# Editing a nanobody against archaeal endoribonuclease L-PSP

Target, endoribonuclease L-PSP from Archaea: MQEITTDDVPEALGPYSQGIVSGDTVHVSGKTGVDPDTGEAPESVAEQTTQTLANVATVLKAAGTTANAIVTATVYITDMDDYDAVNEAYRSFLSEPYPARTCVEVSRLPAPLDVEITVTAELNDD

Starting nanobody, numbered sequentially along the chain: QVQLVESGGGLVQAGGSLRLSCAASGFTYSIYRMAWYRQAPGKEREWVAAIYIGIGLTRYADSVKGRFTISRDNAKNTVYLQMNSLKPEDTAVYYCNVKTITSDTDSENYWGQGTQVTVSA

Predicted structure:
């Protein structure tokens, strides 16, 4: 088990790693739409989703893989009425075949924000 | 222009050692994985070893574990394969492979021309 750490995503604010490599699998902790350079998140859900996926991809790249290697994704949103906006940003970011996915509505997310995504990915194509 | 230059191949007796080098130059995108593959006559190319640049993780095919060591010179973008206890079964053309990240979702593979390793009984 090997920790993934990068300065290019928001620092972990608790007892968790930004990501973990175990065997052939990369596990990425939940990311939100916080811009690592400014410390702020966009107001729109679509832009939060894009920034969230960019933060996920940054951790994946630090591990030596990319977002096209994502196998599973869990999407947490605070308002199911945002589902179509989240899907559109998500679709624009990723390529087929899409990851296996769960999307659920939750009461709130940290900070507070409107979207959080955690993923697993393949370390590579050996 | 991108270049991968392998060296260090040659003829060696079983039980001997060789050290392969691959120098990578001309890349405009970040290199995130450097690896060695091999192809024996009449067989498909097979993966041998890899190093993941960001996390420093090294991985090996089962057939070479304990005999081969992959390592990297960070300053020179050069990857090495130390091959010890060589067997005739290790006879192959050894190829350097580099993977770059070109975007959040895309990567590219680059291949060297290969260096011949021949292990005599």
């Amino acid at each position: 088990m090997q920790e993934i750490t990068t300065d290019d995503v928001p620092e972990a604010l608790g007892p968790y790693s930004q990501g973990i490599v175990s065997g052939d699998t990369v596990h990425v902790s939940g990311k939100t739409g916080v811009d690592p350079d400014t410390g702020e998140a966009p107001e729109s859900v679509a832009e939060q989703t894009t920034q969230t996926l960019a933060n996920v991809a940054t951790v994946l790249k630090a591990a030596g893989t990319t977002a096209n290697a994502i196998v599973t994704a869990t999407v947490y949103i605070t308002d199911m009425d945002d589902y179509d906006a989240v899907n559109e940003a998500y679709r624009s970011f990723l390529s087929e075949p899409y990851p296996a996915r769960t999307c659920v509505e939750v009461s709130r997310l940290p900070a507070p924000l409107d979207v959080e995504i955690t993923v697993t990915a393949e370390l590579n194509d050996d | 222009q991108v270049q991968l230059v392998e060296s260090g191949g040659g003829l060696v007796q079983a039980g001997g050692s060789l050290r392969l080098s691959c120098a990578a130059s001309g890349f405009t995108y970040s290199i995130y994985r450097m690896a060695w593959y091999r192809q024996a006559p009449g067989k498909e190319r097979e993966w041998v070893a890899a190093i993941y640049i960001g996390i420093g993780l090294t991985r090996y095919a089962d057939s070479v574990k304990g005999r081969f060591t992959i390592s990297r010179d960070n300053a020179k973008n050069t990857v090495y394969l130390q091959m010890n206890s060589l067997k005739p079964e290790d006879t192959a053309v050894y190829y350097c492979n580099v993977k770059t990240i070109t975007s959040d979702t895309d990567s590219e593979n680059y291949w060297g021309q290969g260096t011949q390793v021949t292990v005599s009984a």

All structures and binding outcomes here come from computation, and none is measured in an experiment.

## Trial 1: Tyr32Phe

The Tyr32Phe variant is predicted to bind about as well as the starting design. In CDR1, either ring packs against target Gly64, which suggests that the hydroxyl adds little here. Binder Lys99 gains a salt bridge to target Asp126, with no evident benefit. Tyr32 stays.

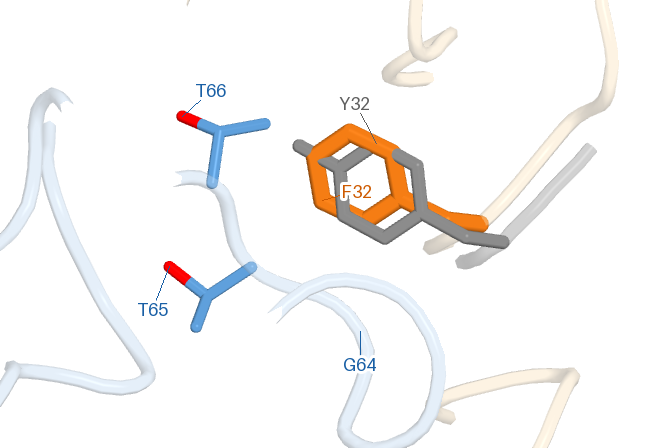
Tyr32Phe beside target Gly64, Thr65 and Thr66, with the old side chain gray, the new one orange and target residues blue. Each close-up shows one of several predicted models, with close polar atoms joined by dashes; some don't hold up in repeat predictions, and the text doesn't count them.

## Trial 2: Thr105Trp

Per the model, Thr105Trp probably lowers affinity sharply. Thr105, in CDR3, packs against target Phe93 while its backbone hydrogen-bonds to target Thr66 and Asn68. The variant cannot be placed reliably on the target, so its contacts are unknown. An indole may be too large for a spot where the main chain comes so close. The edit is dropped.

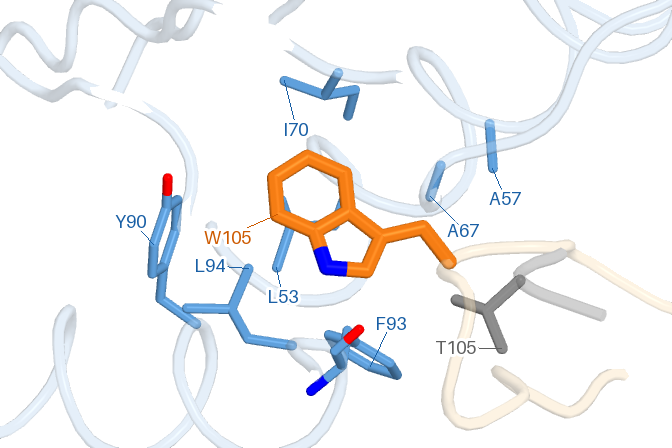
Thr105Trp among target residues including Ala57, Ala67, Tyr90 and Phe93.

## Trial 3: Ile101Val

Following Ile101Val, predicted binding is reduced. Ile101, in CDR3, rests against target Lys61 and Thr66, whereas the valine variant has no dependable docked structure. Valine keeps the β-branch but is one carbon shorter, and may fit this surface less well. Ile101 stays.

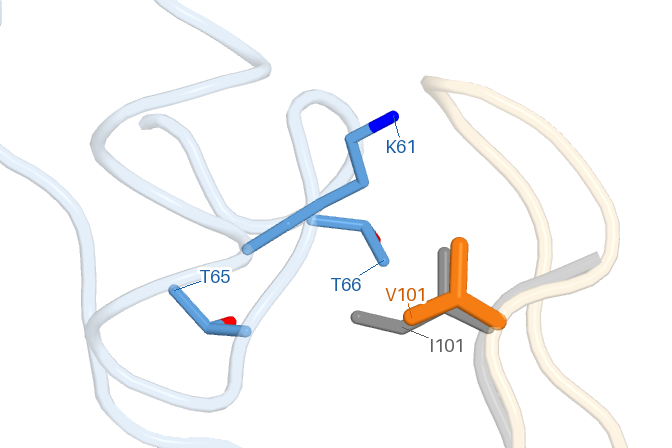
Ile101Val near target Lys61, Thr65 and Thr66.

## Trial 4: Leu57Ile

With Leu57Ile, the computed affinity falls. Leu57, in CDR2, only grazes target Gln2, Val21 and Leu123, and the variant's position on the target is uncertain. Such light contacts do not explain the loss, though moving the branch closer to the backbone could disturb the loop. Leu57 is retained.

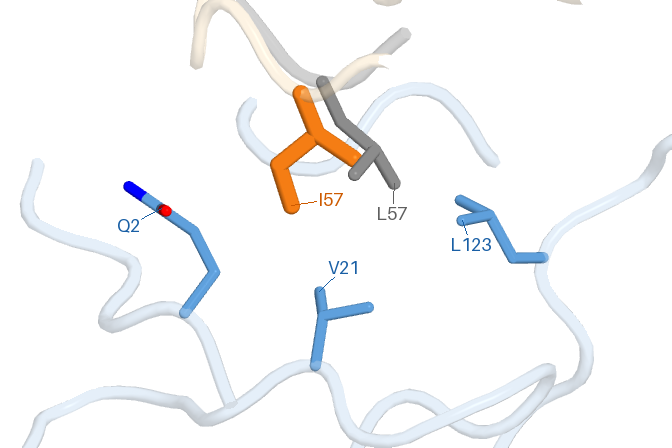
Leu57Ile near target Gln2, Val21 and Leu123.

## Trial 5: Ile101Pro

The Ile101Pro variant is predicted to be a much stronger binder than the best design so far, still the starting sequence. Proline keeps the contacts with target Lys61 and Thr66 and adds Gly64 and Thr65, in the loop following a target helix. Elsewhere, binder Tyr32 gains target Ala62 and binder Ile55 gains target Ile4 and Val21, while binder Tyr52 leaves target Gly64.

Proline's ring restricts the backbone, so it may hold CDR3 in a shape that seats the whole nanobody better. Pro101 is carried forward.

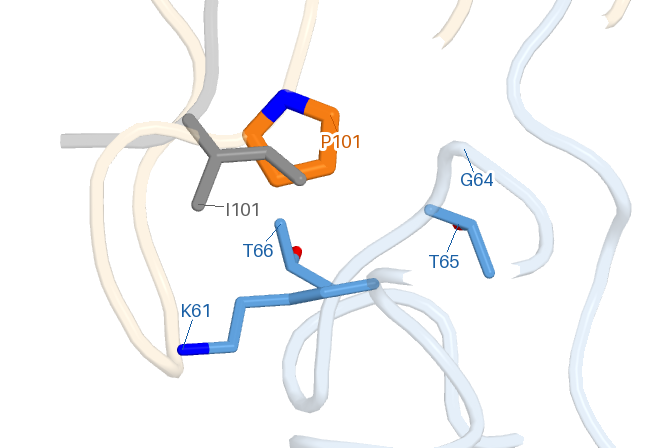
Ile101Pro beside target Lys61, Gly64, Thr65 and Thr66.

## Trial 6: Tyr52Arg

Per the model, Tyr52Arg probably weakens binding a great deal. Tyr52, in CDR2, packs on target Leu123 and hydrogen-bonds to the backbone of target Asn124. Arginine keeps the Leu123 contact but bonds to the target's Gly64 backbone instead, forming no salt bridge with the acidic tail.

Binder Asp106 gains a hydrogen bond to target Asn68, but binder Tyr32 loses target Lys61 and Ala62, and binder Ile55 loses target Val21. A flexible, charged chain seems a poor substitute for the rigid phenol. Tyr52 stays.

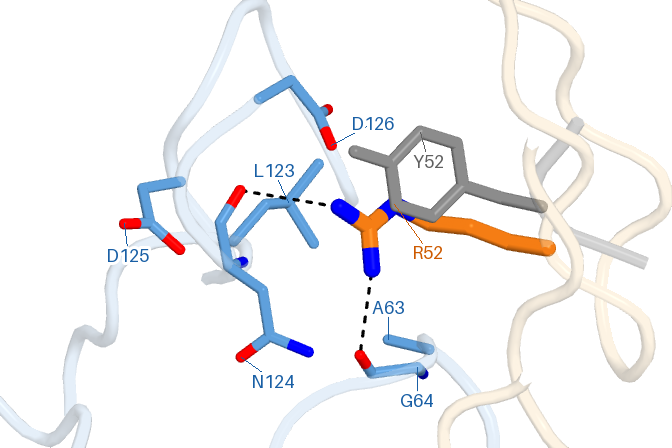
Tyr52Arg near target Ala63, Gly64 and Leu123 through Asp126.

## Trial 7: Pro101Phe

Following Pro101Phe, modelled binding is greatly reduced. Phenylalanine touches the same target residues as proline: Lys61, Gly64, Thr65 and Thr66. The differences lie elsewhere, as binder Tyr52 returns to target Gly64, binder Tyr32 loses target Lys61 and Ala62, and binder Ile55 loses target Ile4.

This partly reverses the shifts that came with proline, suggesting that loop shape matters more here than hydrophobic area. Pro101 is kept.

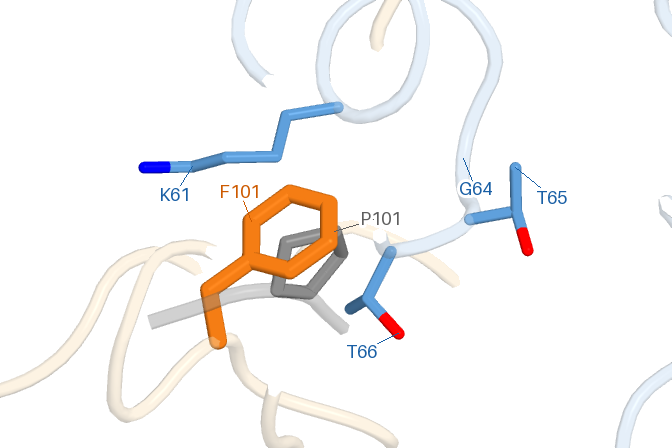
Pro101Phe beside target Lys61, Gly64, Thr65 and Thr66.

## Trial 8: Thr105Val

With Thr105Val, predicted affinity falls. In the best design so far, Thr105 packs on target Asn68. Valine packs on target Ala67 and Phe93 instead, keeps the backbone hydrogen bonds to target Thr66 and Asn68, and adds a main-chain bond with Asn68.

Binder Ile55 and Asp106 gain contacts with target Gln2 and Asn68, respectively, but binder Tyr32, Ile55 and Pro101 lose target Ala62, Val21 and Thr66, respectively. Replacing the hydroxyl with a methyl may draw the loop toward Phe93 at the expense of the wider fit. Thr105 stays.

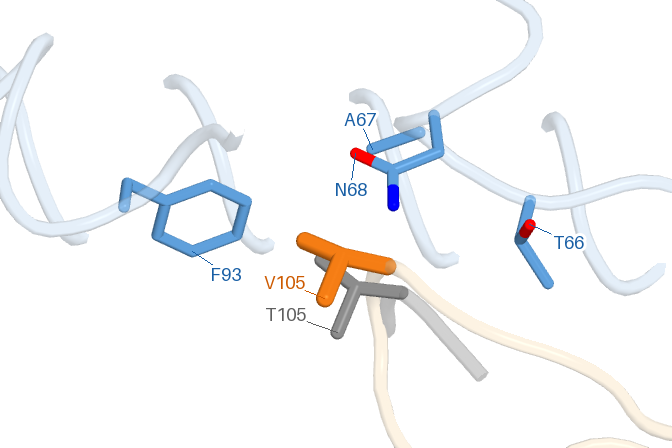
Thr105Val near target Thr66, Ala67, Asn68 and Phe93.

## Trial 9: Asp104Lys

The Asp104Lys variant is expected to bind far more weakly than the best design so far. Asp104, in CDR3, forms a salt bridge with target Lys61, packs against target Ala57 and Phe93, and shares a main-chain hydrogen bond with target Ala67. The variant yields no trustworthy complex. Reversing the charge probably replaces the attraction to Lys61 with repulsion. Asp104 is retained.

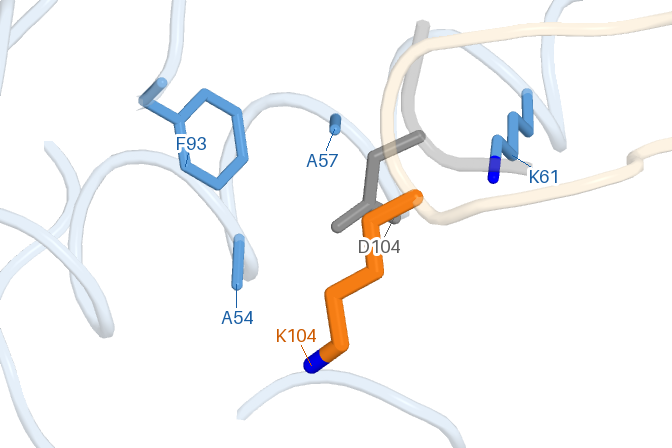
Asp104Lys among target Ala54, Ala57, Lys61 and Phe93.

## Trial 10: Ser107Thr

Per the model, Ser107Thr probably boosts affinity. Both residues at this CDR3 position merely brush target Thr66 and Asn124, so direct contacts do not account for the gain. Binder Arg33 now packs on target Asn124 and binder Ile55 on target Gln2, while binder Pro101 loses target Thr66. Threonine's added methyl may act indirectly by steadying the loop. Thr107 is carried forward alongside Pro101.

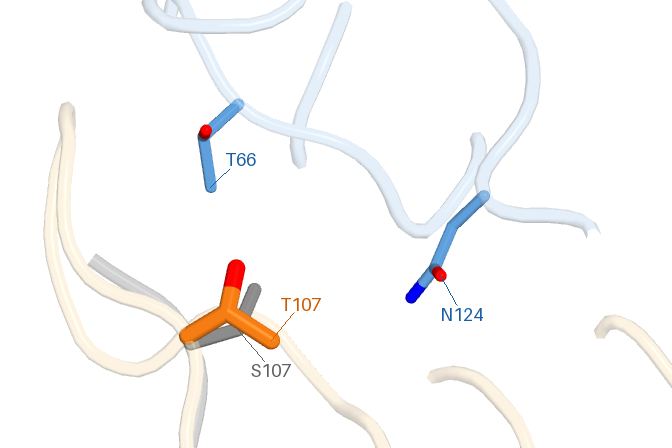
Ser107Thr near target Thr66 and Asn124.

## Trial 11: Tyr52Leu

Following Tyr52Leu, computed binding is weakened. Binder Tyr52 now packs on target Leu123 and Asn124 and hydrogen-bonds to the Asn124 backbone. Leucine preserves only the Leu123 contact.

Binder Arg33 gains a salt bridge to target Asp125, binder Trp47 packs on that same aspartate, and binder Leu57 reaches target Val21. These apparently cannot make up for tyrosine's reach and hydrogen bond. Tyr52 stays.

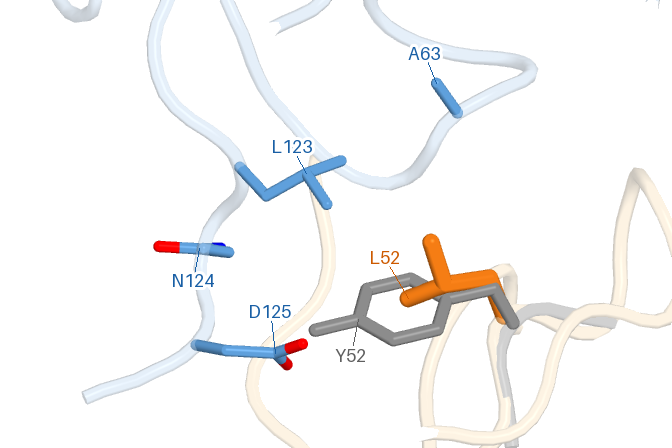
Tyr52Leu near target Ala63, Leu123, Asn124 and Asp125.

## Trial 12: Thr100Ser

With Thr100Ser, predicted affinity drops steeply. Thr100, in CDR3, only skims target Asn124, and serine makes no lasting contact. Binder Tyr37, Tyr52 and Ile55 lose their packing on target Asp126, Asn124 and Gln2, respectively, while binder Tyr32, Leu57 and Pro101 pick up target Gly64, Gln2 and Thr66.

Such scattered changes from one missing methyl suggest that Thr100 supports the loop's conformation. It is kept.

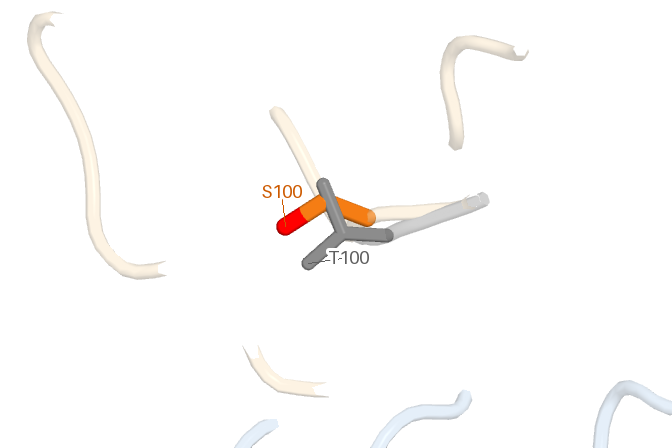
Thr100Ser, with no target residue close enough to be drawn.

## Trial 13: Tyr52Asn

The Tyr52Asn variant is modelled as a much weaker binder than the best design so far. Asparagine gives up all of tyrosine's contacts with target Leu123 and Asn124 and hydrogen-bonds to the backbone of target Ala63.

Binder Arg33 trades target Asn124 for a salt bridge with Asp125, and binder Trp47 and Arg59 gain packing on target Asp125 and Asp24. Binder Tyr37 and Ile55 lose target Asp126 and Ala63. As with arginine, a hydrogen bond to another partner does not seem to replace the one to Asn124. Tyr52 remains.

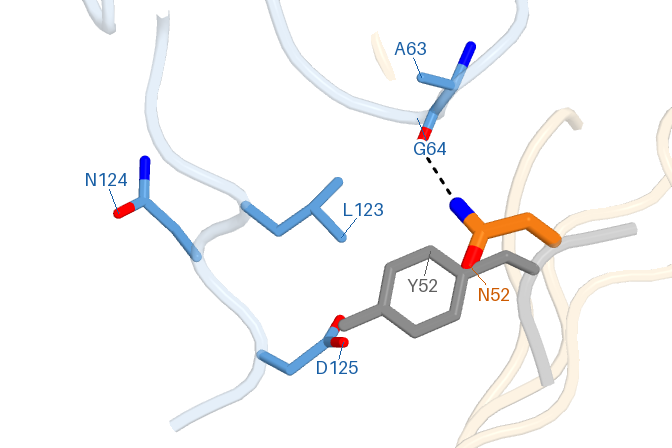
Tyr52Asn near target Ala63, Gly64, Leu123, Asn124 and Asp125.

## Trial 14: Arg59Asn

Per the model, Arg59Asn probably costs a great deal of affinity. Arg59, in CDR2, forms a salt bridge with target Asp24 and hydrogen-bonds to the backbone of target Gly23. The shorter, neutral asparagine manages only a hydrogen bond to Asp24. Binder Tyr52 also loses its packing on target Asn124, and binder Ile55 loses both packing and a hydrogen bond with target Gln2. Arginine's length and charge appear to anchor this side of CDR2, and it stays.

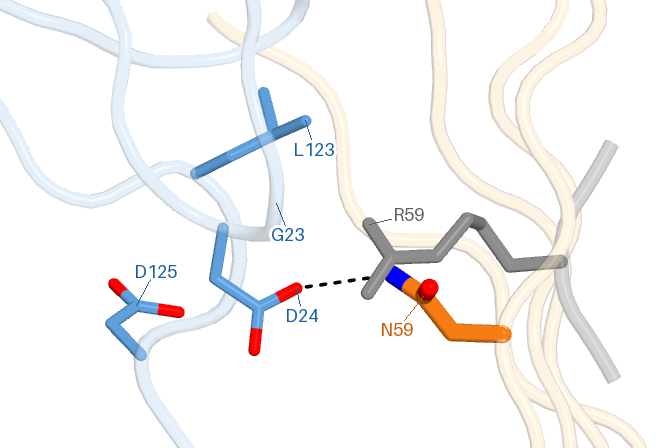
Arg59Asn near target Gly23, Asp24, Leu123 and Asp125.

## Trial 15: Gly54Val

Following Gly54Val, predicted binding is essentially unaltered. Gly54, in CDR2, lies just within reach of target Ala62, and valine packs against it. Binder Pro101 regains target Thr66, while binder Tyr52 loses its packing on target Asn124. The small gains and the loss may cancel. The edit is not carried forward.

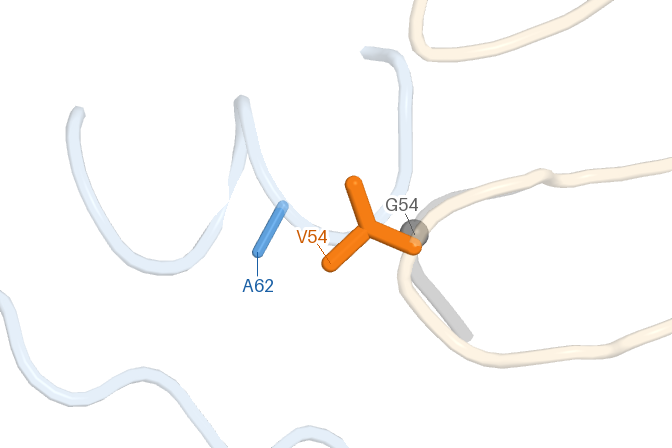
Gly54Val beside target Ala62.

## The overall best design

The best design is Ile101Pro + Ser107Thr, which has a confidently modelled interface and is predicted to bind far better than the starting nanobody.

Final sequence: QVQLVESGGGLVQAGGSLRLSCAASGFTYSIYRMAWYRQAPGKEREWVAAIYIGIGLTRYADSVKGRFTISRDNAKNTVYLQMNSLKPEDTAVYYCNVKTPTSDTDTENYWGQGTQVTVSA

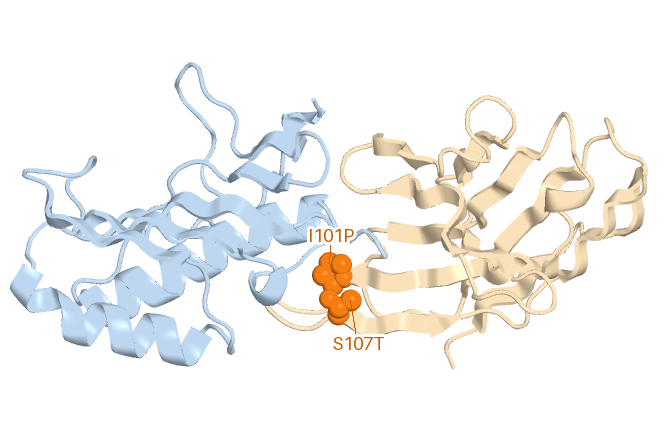
The final complex, with the target pale blue, the binder pale orange and the side chains that differ from the start as orange spheres.

## What this target wants from a binder

Along the target's Ala57 to Asn68 stretch, the predictions favor a compact, restrained CDR3. They prefer proline at binder position 101, an acidic residue at 104 facing target Lys61, and a small polar threonine at 105 against target Asn68. Threonine is also preferred to serine at binder positions 100 and 107, probably for loop shape.

At the target's tail, they favor binder Tyr52, which combines packing on Leu123 with a hydrogen bond to the Asn124 backbone. At target Asp24, they favor the long, positive binder Arg59. Binder Tyr32 on target Lys61 and Ala62, and binder Ile55 on target Ile4 and Val21, add packing. Binder Arg33, Tyr37, Trp47 and Lys99 also hold the tail, though neither they nor Ile55 are tested by an edit.

The predictions disfavor bulky aromatics at binder positions 101 and 105, valine at either, a positive charge at 104, isoleucine at 57, and replacing Tyr52 or Arg59 with the residues tried. An added local contact is no guarantee of better predicted binding, because it can come at the cost of the fit elsewhere.